Tuning an antibody against a DUF4160 protein

Target, a bacterial DUF4160 domain-containing protein: MHEISLFYGIRITMNWNEHNQLHFHVSYADYKATVLIQESRIDKGYIPNRQLKLVLAWCEIHRDELMQNWELSRQDKPLNCINPLI

Starting antibody Fv, numbered sequentially along each chain: VH: QVQLQQSGPRLVRPSQTLSLTCAISGDSVSNTYAEWSWIRQSPSRGLEWLGRTSYRSRWSDDYAVSVKSRITVNPDTSRNQFTLQLNSVTPEDTALYYCARGGYYGDVLKGAFAYWGQGTLVTVSS VL: QSALTQPASVSGSPGQSITISCTGTSSDVEGSMVVSWYQQHPDKAPKVLLYEVSKRASGVSSRFSGSKSGNTASLTISGLQAEDQADYHCSSLDNNFNSVFGGGTKLTVL

Predicted structure:
Amino acid sequence: MHEISLFYGIRITMNWNEHNQLHFHVSYADYKATVLIQESRIDKGYIPNRQLKLVLAWCEIHRDELMQNWELSRQDKPLNCINPLI
Amino acid sequence: QVQLQQSGPRLVRPSQTLSLTCAISGDSVSNTYAEWSWIRQSPSRGLEWLGRTSYRSRWSDDYAVSVKSRITVNPDTSRNQFTLQLNSVTPEDTALYYCARGGYYGDVLKGAFAYWGQGTLVTVSS
Amino acid sequence: QSALTQPASVSGSPGQSITISCTGTSSDVEGSMVVSWYQQHPDKAPKVLLYEVSKRASGVSSRFSGSKSGNTASLTISGLQAEDQADYHCSSLDNNFNSVFGGGTKLTVL
């Protein structure tokens, strides 16, 4: 996994390998989850509701950058960092 | 208010398919904050999670490695229920089978099975 | 063999406090914040006591408490009563977000 953003204690990472669904990973404290990029919704796992709202807002703002990173990950290329939520 | 009612046969012959149904009231099987799981219990193995079906943007199924090759969990939105099919059973599949609702978000308890069916004791024998 | 390790049995006298441990036992199963505990009396379905490590489900006595340190979660029952005699199960998520249960602990009230 590669860290692509960090804000408010929320770590956003992305795997290099392809999957059937376009997603990224989120960790906060001891919580872990996956979020669907295009749908801007949680897929699996759990994070607290407050942090989930921040993640989903960030996902909406940066969807194009997340989609670009997904394409780079499929090509096993370096991923871009994405600006944190302010 | 959520209730889970199980039905299905209690005796299954070896090599046949075990089929159980869990009818849901007070919630929808397509509730995007929930998961619908099958869990079994035996004296030798305790509680054993078998698999789930869940709806987010599409239906997803997840299965325990121990049964992955033999299990199917199917939702039925028209009847508001979900089913377990376990193929090629052996006497080691003899257990008390439960359906349960787990929670992801919303008004469900995160990561916990707060609602369970009544249980169905299934015996696999000749 | 369960992915979470619990002691097979625990006993205590009325009024005492007891603690039941739940420890992750493989690299494929990590003790995470999503830990829940269940009480099961004979011939009954499990009943959720705690979720998210330490949050009590509705109607559960404050005598039941939970904590976690590293890969070990703990259920503590204070002021032990006869009706607490039951089986206790922990559960968590594995690295694939699939649910896993501990082997269960039989609590005997002496």

All structures and binding outcomes here are predicted rather than measured.

1. What happens on mutating heavy-chain Tyr105 to His and light-chain Asn95 to Trp? Prediction: the pair is strongly deleterious. In the template, the best design so far, Tyr105 packs against target Ile42, Asn49 and Leu52, while Asn95 grazes target Lys32. Histidine may cover that largely hydrophobic patch poorly, but no reliable complex emerges to check.

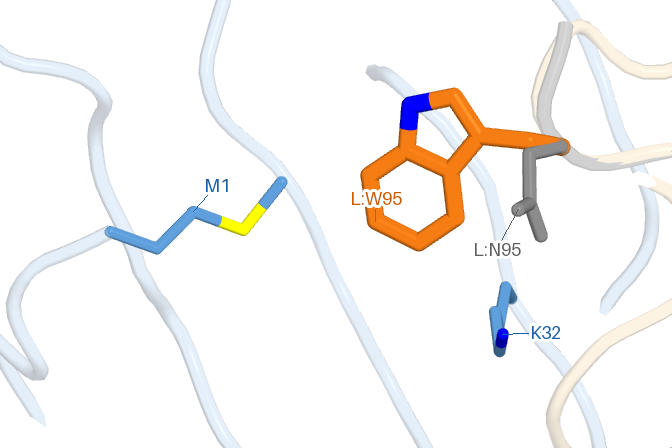
Light-chain Asn95 to Trp, overlaid on the template (old side chain gray, new orange), with target Met1 and Lys32 (blue). Throughout, dashed lines are the polar contacts of just the one model drawn; the text follows the consensus of the predictions, so the two can differ.

2. How do light-chain Met33 to Arg and Val34 to Pro fare? Prediction: computed affinity decreases sharply. Met33 originally rests on target Asp30 and Tyr31, and Val34 on target Tyr46. The new contacts are uncertain, though added charge and a constrained backbone could disturb this CDR-L1 packing.

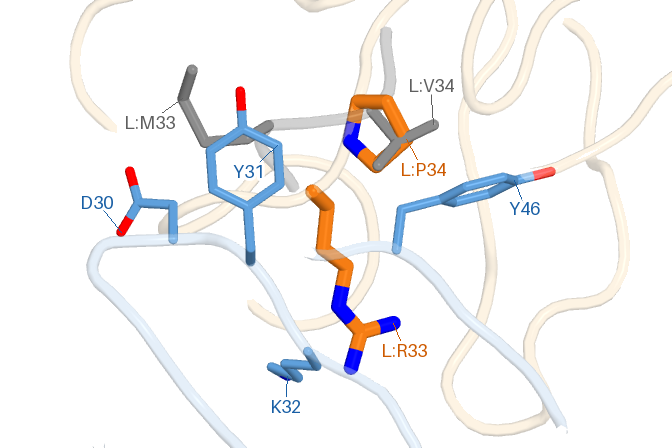
Light-chain Met33 to Arg and Val34 to Pro, overlaid near target Asp30, Tyr31 and Tyr46.

3. What about heavy-chain Tyr105 to Leu with light-chain Phe97 to Glu? Prediction: the design is far inferior by the score. The template's Phe97 spans target Lys32, Ala33, Thr34, Lys44 and Gly45. The mutant cannot be placed confidently; despite the nearby lysines, glutamate may be a poor substitute for a broad ring.

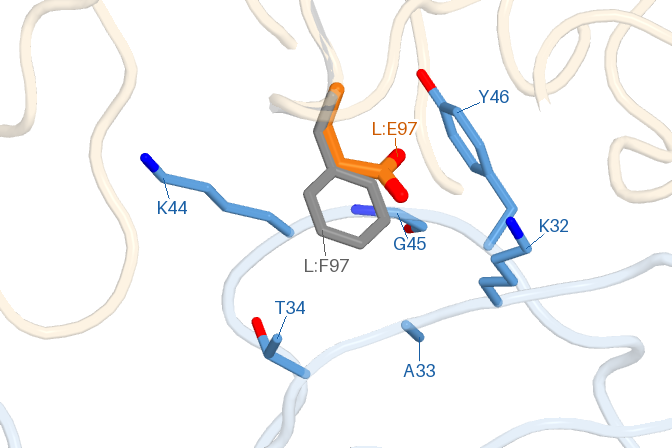
Light-chain Phe97 to Glu, overlaid near target Lys32, Thr34 and Lys44.

4. What follows from heavy-chain Tyr104 to Arg and light-chain Leu93 to Ile? Prediction: binding is expected to diminish. Both original residues lean on target Tyr46. New charge or altered branching might upset the fit around that ring, although the resulting arrangement is unclear.

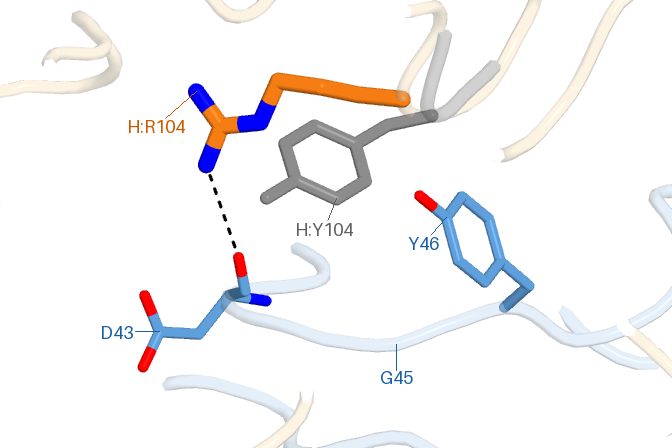
Heavy-chain Tyr104 to Arg, with target Asp43, Gly45 and Tyr46.

5. What do light-chain Met33 to Asp and Val34 to Asp do? Prediction: they greatly diminish modelled binding. No dependable pose results. Carboxylates would plausibly repel target Asp30 and sacrifice nonpolar packing against target Tyr31 and Tyr46.

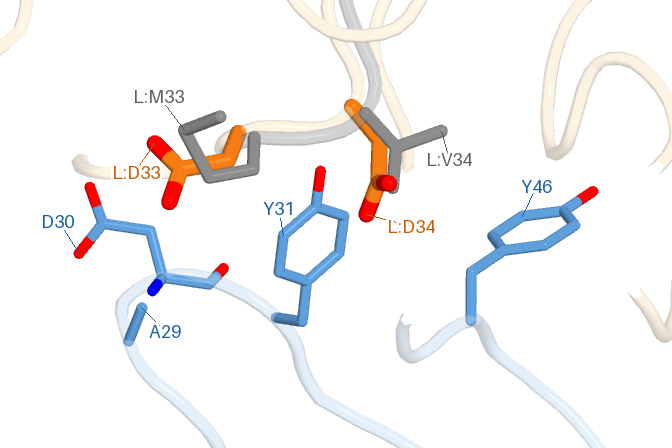
Light-chain Met33 to Asp and Val34 to Asp, overlaid near target Asp30, Tyr31 and Tyr46.

6. How does heavy-chain Arg56 to Trp with light-chain Asn95 to Asp compare? Prediction: it scores far below the template. Arg56 packs against target Arg41 despite their shared charge, and Asn95 lies beside target Lys32. Both mutations look electrostatically sensible, and the modelled complex is too uncertain to explain the loss.

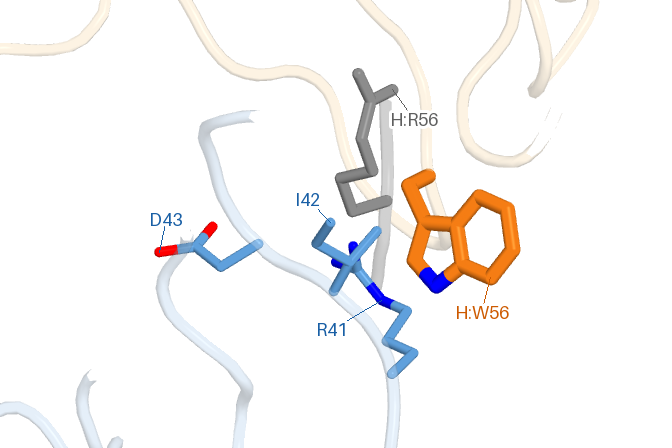
Heavy-chain Arg56 to Trp, with target Arg41, Ile42 and Asp43.

7. What comes of light-chain Glu30 to Tyr and Ser32 to Asp? Prediction: expected affinity decreases steeply. Glu30 only brushes target Lys32, as Ser32 does target Asp30. With no trustworthy new pose, repulsion between the aspartates is just one possible cause.

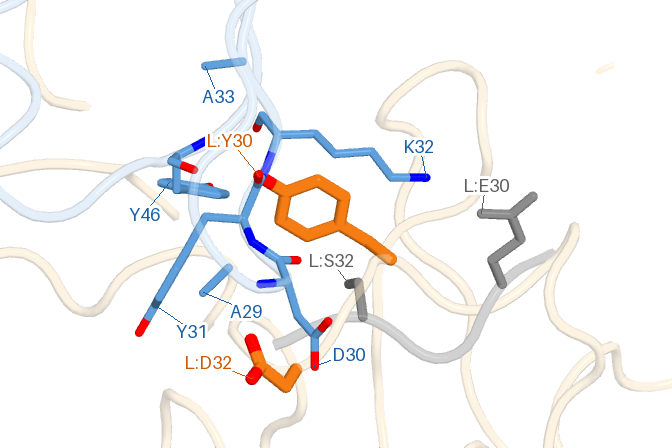
Light-chain Glu30 to Tyr and Ser32 to Asp, overlaid near target Asp30 and Lys32.

8. What about heavy-chain Tyr104 to Met and light-chain Phe97 to Tyr? Prediction: the pair is neutral, and the template stays. Met104 preserves packing against target Tyr46. Tyr97 loses target Ala33 but still covers Lys32, Thr34, Lys44 and Gly45, suggesting that both positions tolerate side chains that pack similarly.

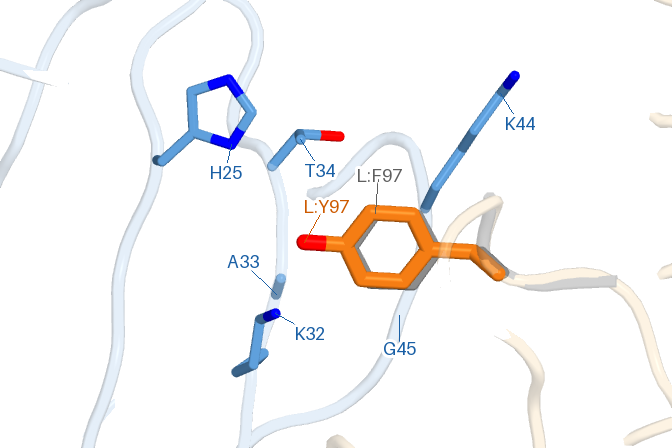
Light-chain Phe97 to Tyr, with target Lys32, Thr34 and Lys44.

9. Where do heavy-chain Arg56 to Glu and Tyr105 to Trp lead? Prediction: together they are highly deleterious. Glutamate could in principle attract target Arg41, while tryptophan may be too bulky for tyrosine's place beside target Ile42 and Leu52. The antibody finds no convincing position, leaving both ideas untested.

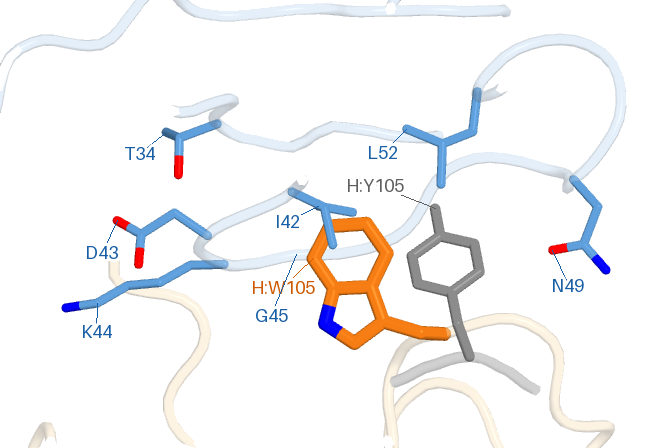
Heavy-chain Tyr105 to Trp, overlaid near target Ile42, Asn49 and Leu52.

10. How do light-chain Ser32 to Asp and Glu52 to Thr perform? Prediction: modelled binding diminishes markedly. Glu52 hydrogen-bonds to target Tyr31, which the shorter threonine probably cannot reach, and Asp32 again brings negative charge near target Asp30. The new geometry is unresolved.

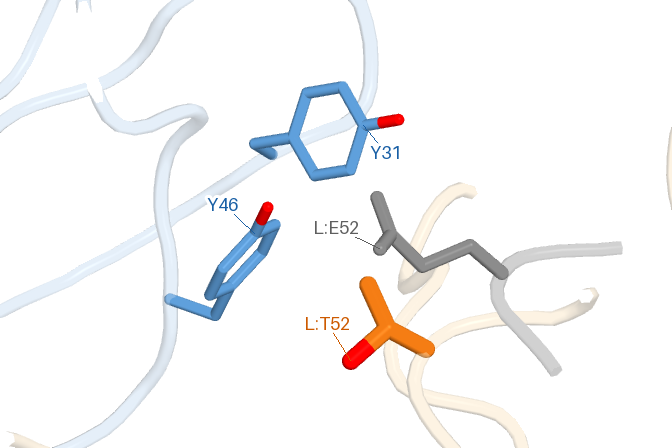
Light-chain Glu52 to Thr, with target Tyr31 and Tyr46.

11. What results from heavy-chain Arg56 to Tyr and Lys110 to Asn? Prediction: by the score, this design is much inferior. Lys110 lies against target Tyr46 and hydrogen-bonds to target Asn49. Asparagine seems too short to do both, and Tyr56 may alter packing against target Arg41, but no credible pose confirms either.

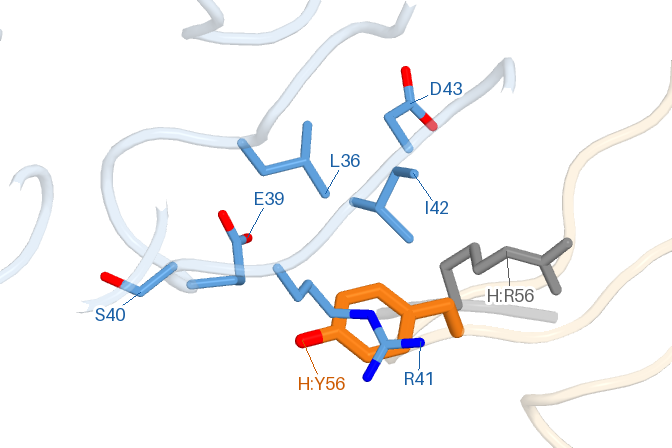
Heavy-chain Arg56 to Tyr, overlaid near target Glu39, Arg41 and Asp43.

12. What happens with heavy-chain Leu109 to Val and light-chain Val34 to Leu? Prediction: the pair is beneficial, and this design becomes the template. Heavy-chain position 109 makes no consistent target contact before or after, while the larger Leu34 keeps valine's contact with target Tyr46. Elsewhere, heavy-chain Arg56 gains a hydrogen bond to the backbone of target Asp43, heavy-chain Tyr104 meets target Gly45, and the light-chain Ser27 backbone hydrogen-bonds to target Lys32. These modest hydrophobic changes may let the loops settle better, though neither can be credited alone.

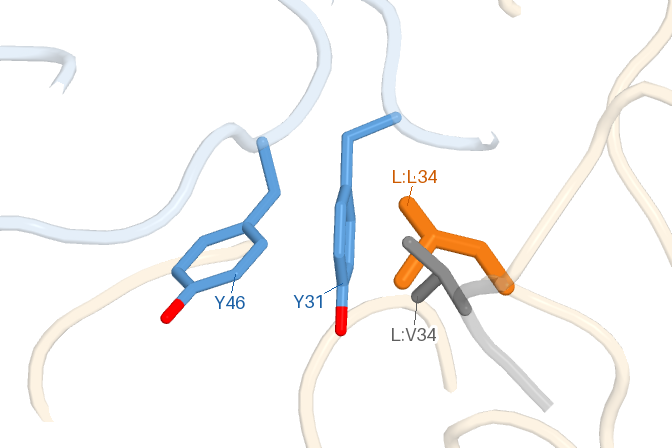
Light-chain Val34 to Leu, with target Tyr31 and Tyr46.

13. How about heavy-chain Tyr33 to Lys and light-chain Asn95 to Asp? Prediction: computed affinity decreases. Asp95 turns a glancing contact with target Lys32 into a salt bridge, and neither residue at heavy-chain position 33 steadily touches the target. However, hydrogen bonds vanish between the heavy-chain Thr32 backbone and target Arg41, and between heavy-chain Arg58 and target Gln21. Those losses may outweigh the bridge.

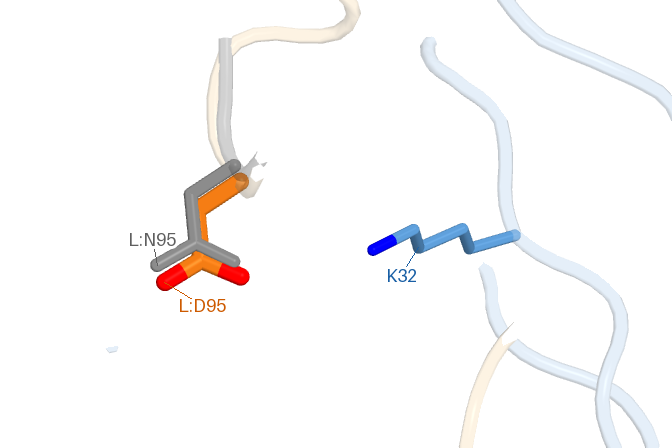
Light-chain Asn95 to Asp, with target Lys32.

14. What do heavy-chain Ser54 to Arg and light-chain Val53 to Asn bring? Prediction: they are expected to boost binding, and both join the template. Neither original residue engages the target consistently. Arg54 now forms a salt bridge with target Asp43 and packs against target Lys44 despite their like charges, while Asn53 grazes target Asp30. Light-chain Leu34 adds target Asp30 and Tyr31, and heavy-chain Lys110 regains its hydrogen bond to target Asn49. In exchange, heavy-chain Arg58 loses its bond to target Gln21, and heavy-chain Tyr105 loses contact with target Tyr46 and the Ile47 backbone. Arginine's reach is a plausible explanation, though it is never tested alone.

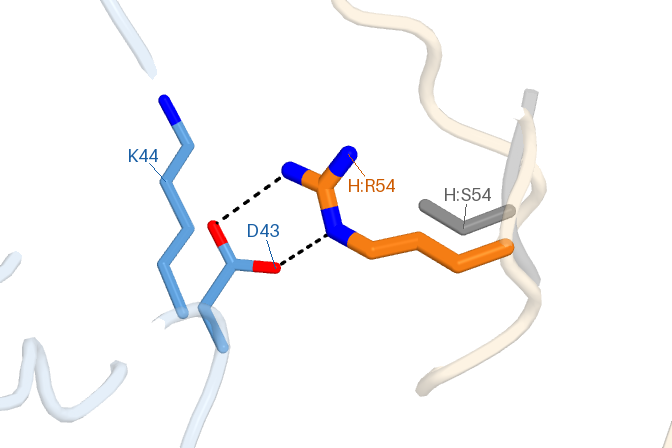
Heavy-chain Ser54 to Arg, with target Asp43 and Lys44.

15. What is the effect of light-chain Ser32 to Asp and Leu34 to Met? Prediction: it is severely deleterious, so the template stands. Met34 retains leucine's contacts with target Asp30, Tyr31 and Tyr46. Asp32 gains a salt bridge to target Lys32 but gives up serine's packing against target Asp30 and its hydrogen bond to that residue's backbone. Every design carrying Asp32 fares badly, which implicates it without isolating it.

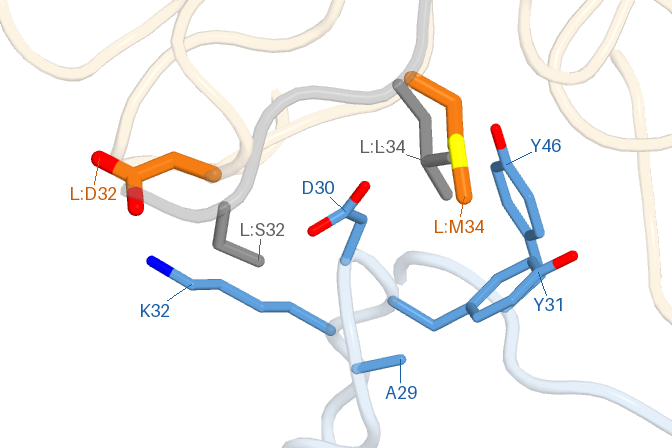
Light-chain Ser32 to Asp and Leu34 to Met, with target Asp30, Lys32 and Tyr46.

The best is design 14, far superior to the start by the score. It carries heavy-chain Ser54 to Arg and Leu109 to Val, plus light-chain Val34 to Leu and Val53 to Asn.

Final sequence: VH: QVQLQQSGPRLVRPSQTLSLTCAISGDSVSNTYAEWSWIRQSPSRGLEWLGRTRYRSRWSDDYAVSVKSRITVNPDTSRNQFTLQLNSVTPEDTALYYCARGGYYGDVVKGAFAYWGQGTLVTVSS VL: QSALTQPASVSGSPGQSITISCTGTSSDVEGSMLVSWYQQHPDKAPKVLLYENSKRASGVSSRFSGSKSGNTASLTISGLQAEDQADYHCSSLDNNFNSVFGGGTKLTVL

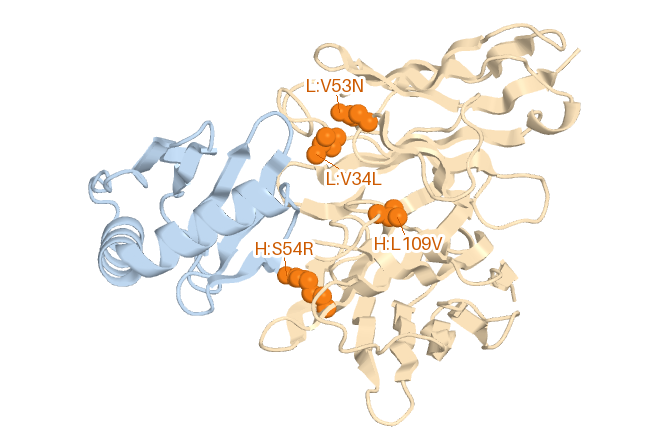
The final complex, with the target pale blue, the antibody pale orange and mutated side chains as orange spheres.

The predictions favor nonpolar packing around target Tyr46, supplied by light-chain Leu34 and Leu93 and the long stem of heavy-chain Lys110, which also hydrogen-bonds to target Asn49. They favor Phe or Tyr at light-chain position 97, Tyr or Met at heavy-chain position 104, and heavy-chain Tyr105 against target Leu52. The preferred polar partners are heavy-chain Arg54 and Arg56 for target Asp43, heavy-chain Asp62 for target Lys44, light-chain Ser32 and Lys68 for target Asp30, and light-chain Glu52 for target Tyr31.

Although every mutation comes paired, the predictions argue against aspartate at light-chain positions 32 to 34, replacing heavy-chain Arg56 or Tyr105, and trading existing hydrogen bonds for a salt bridge to target Lys32.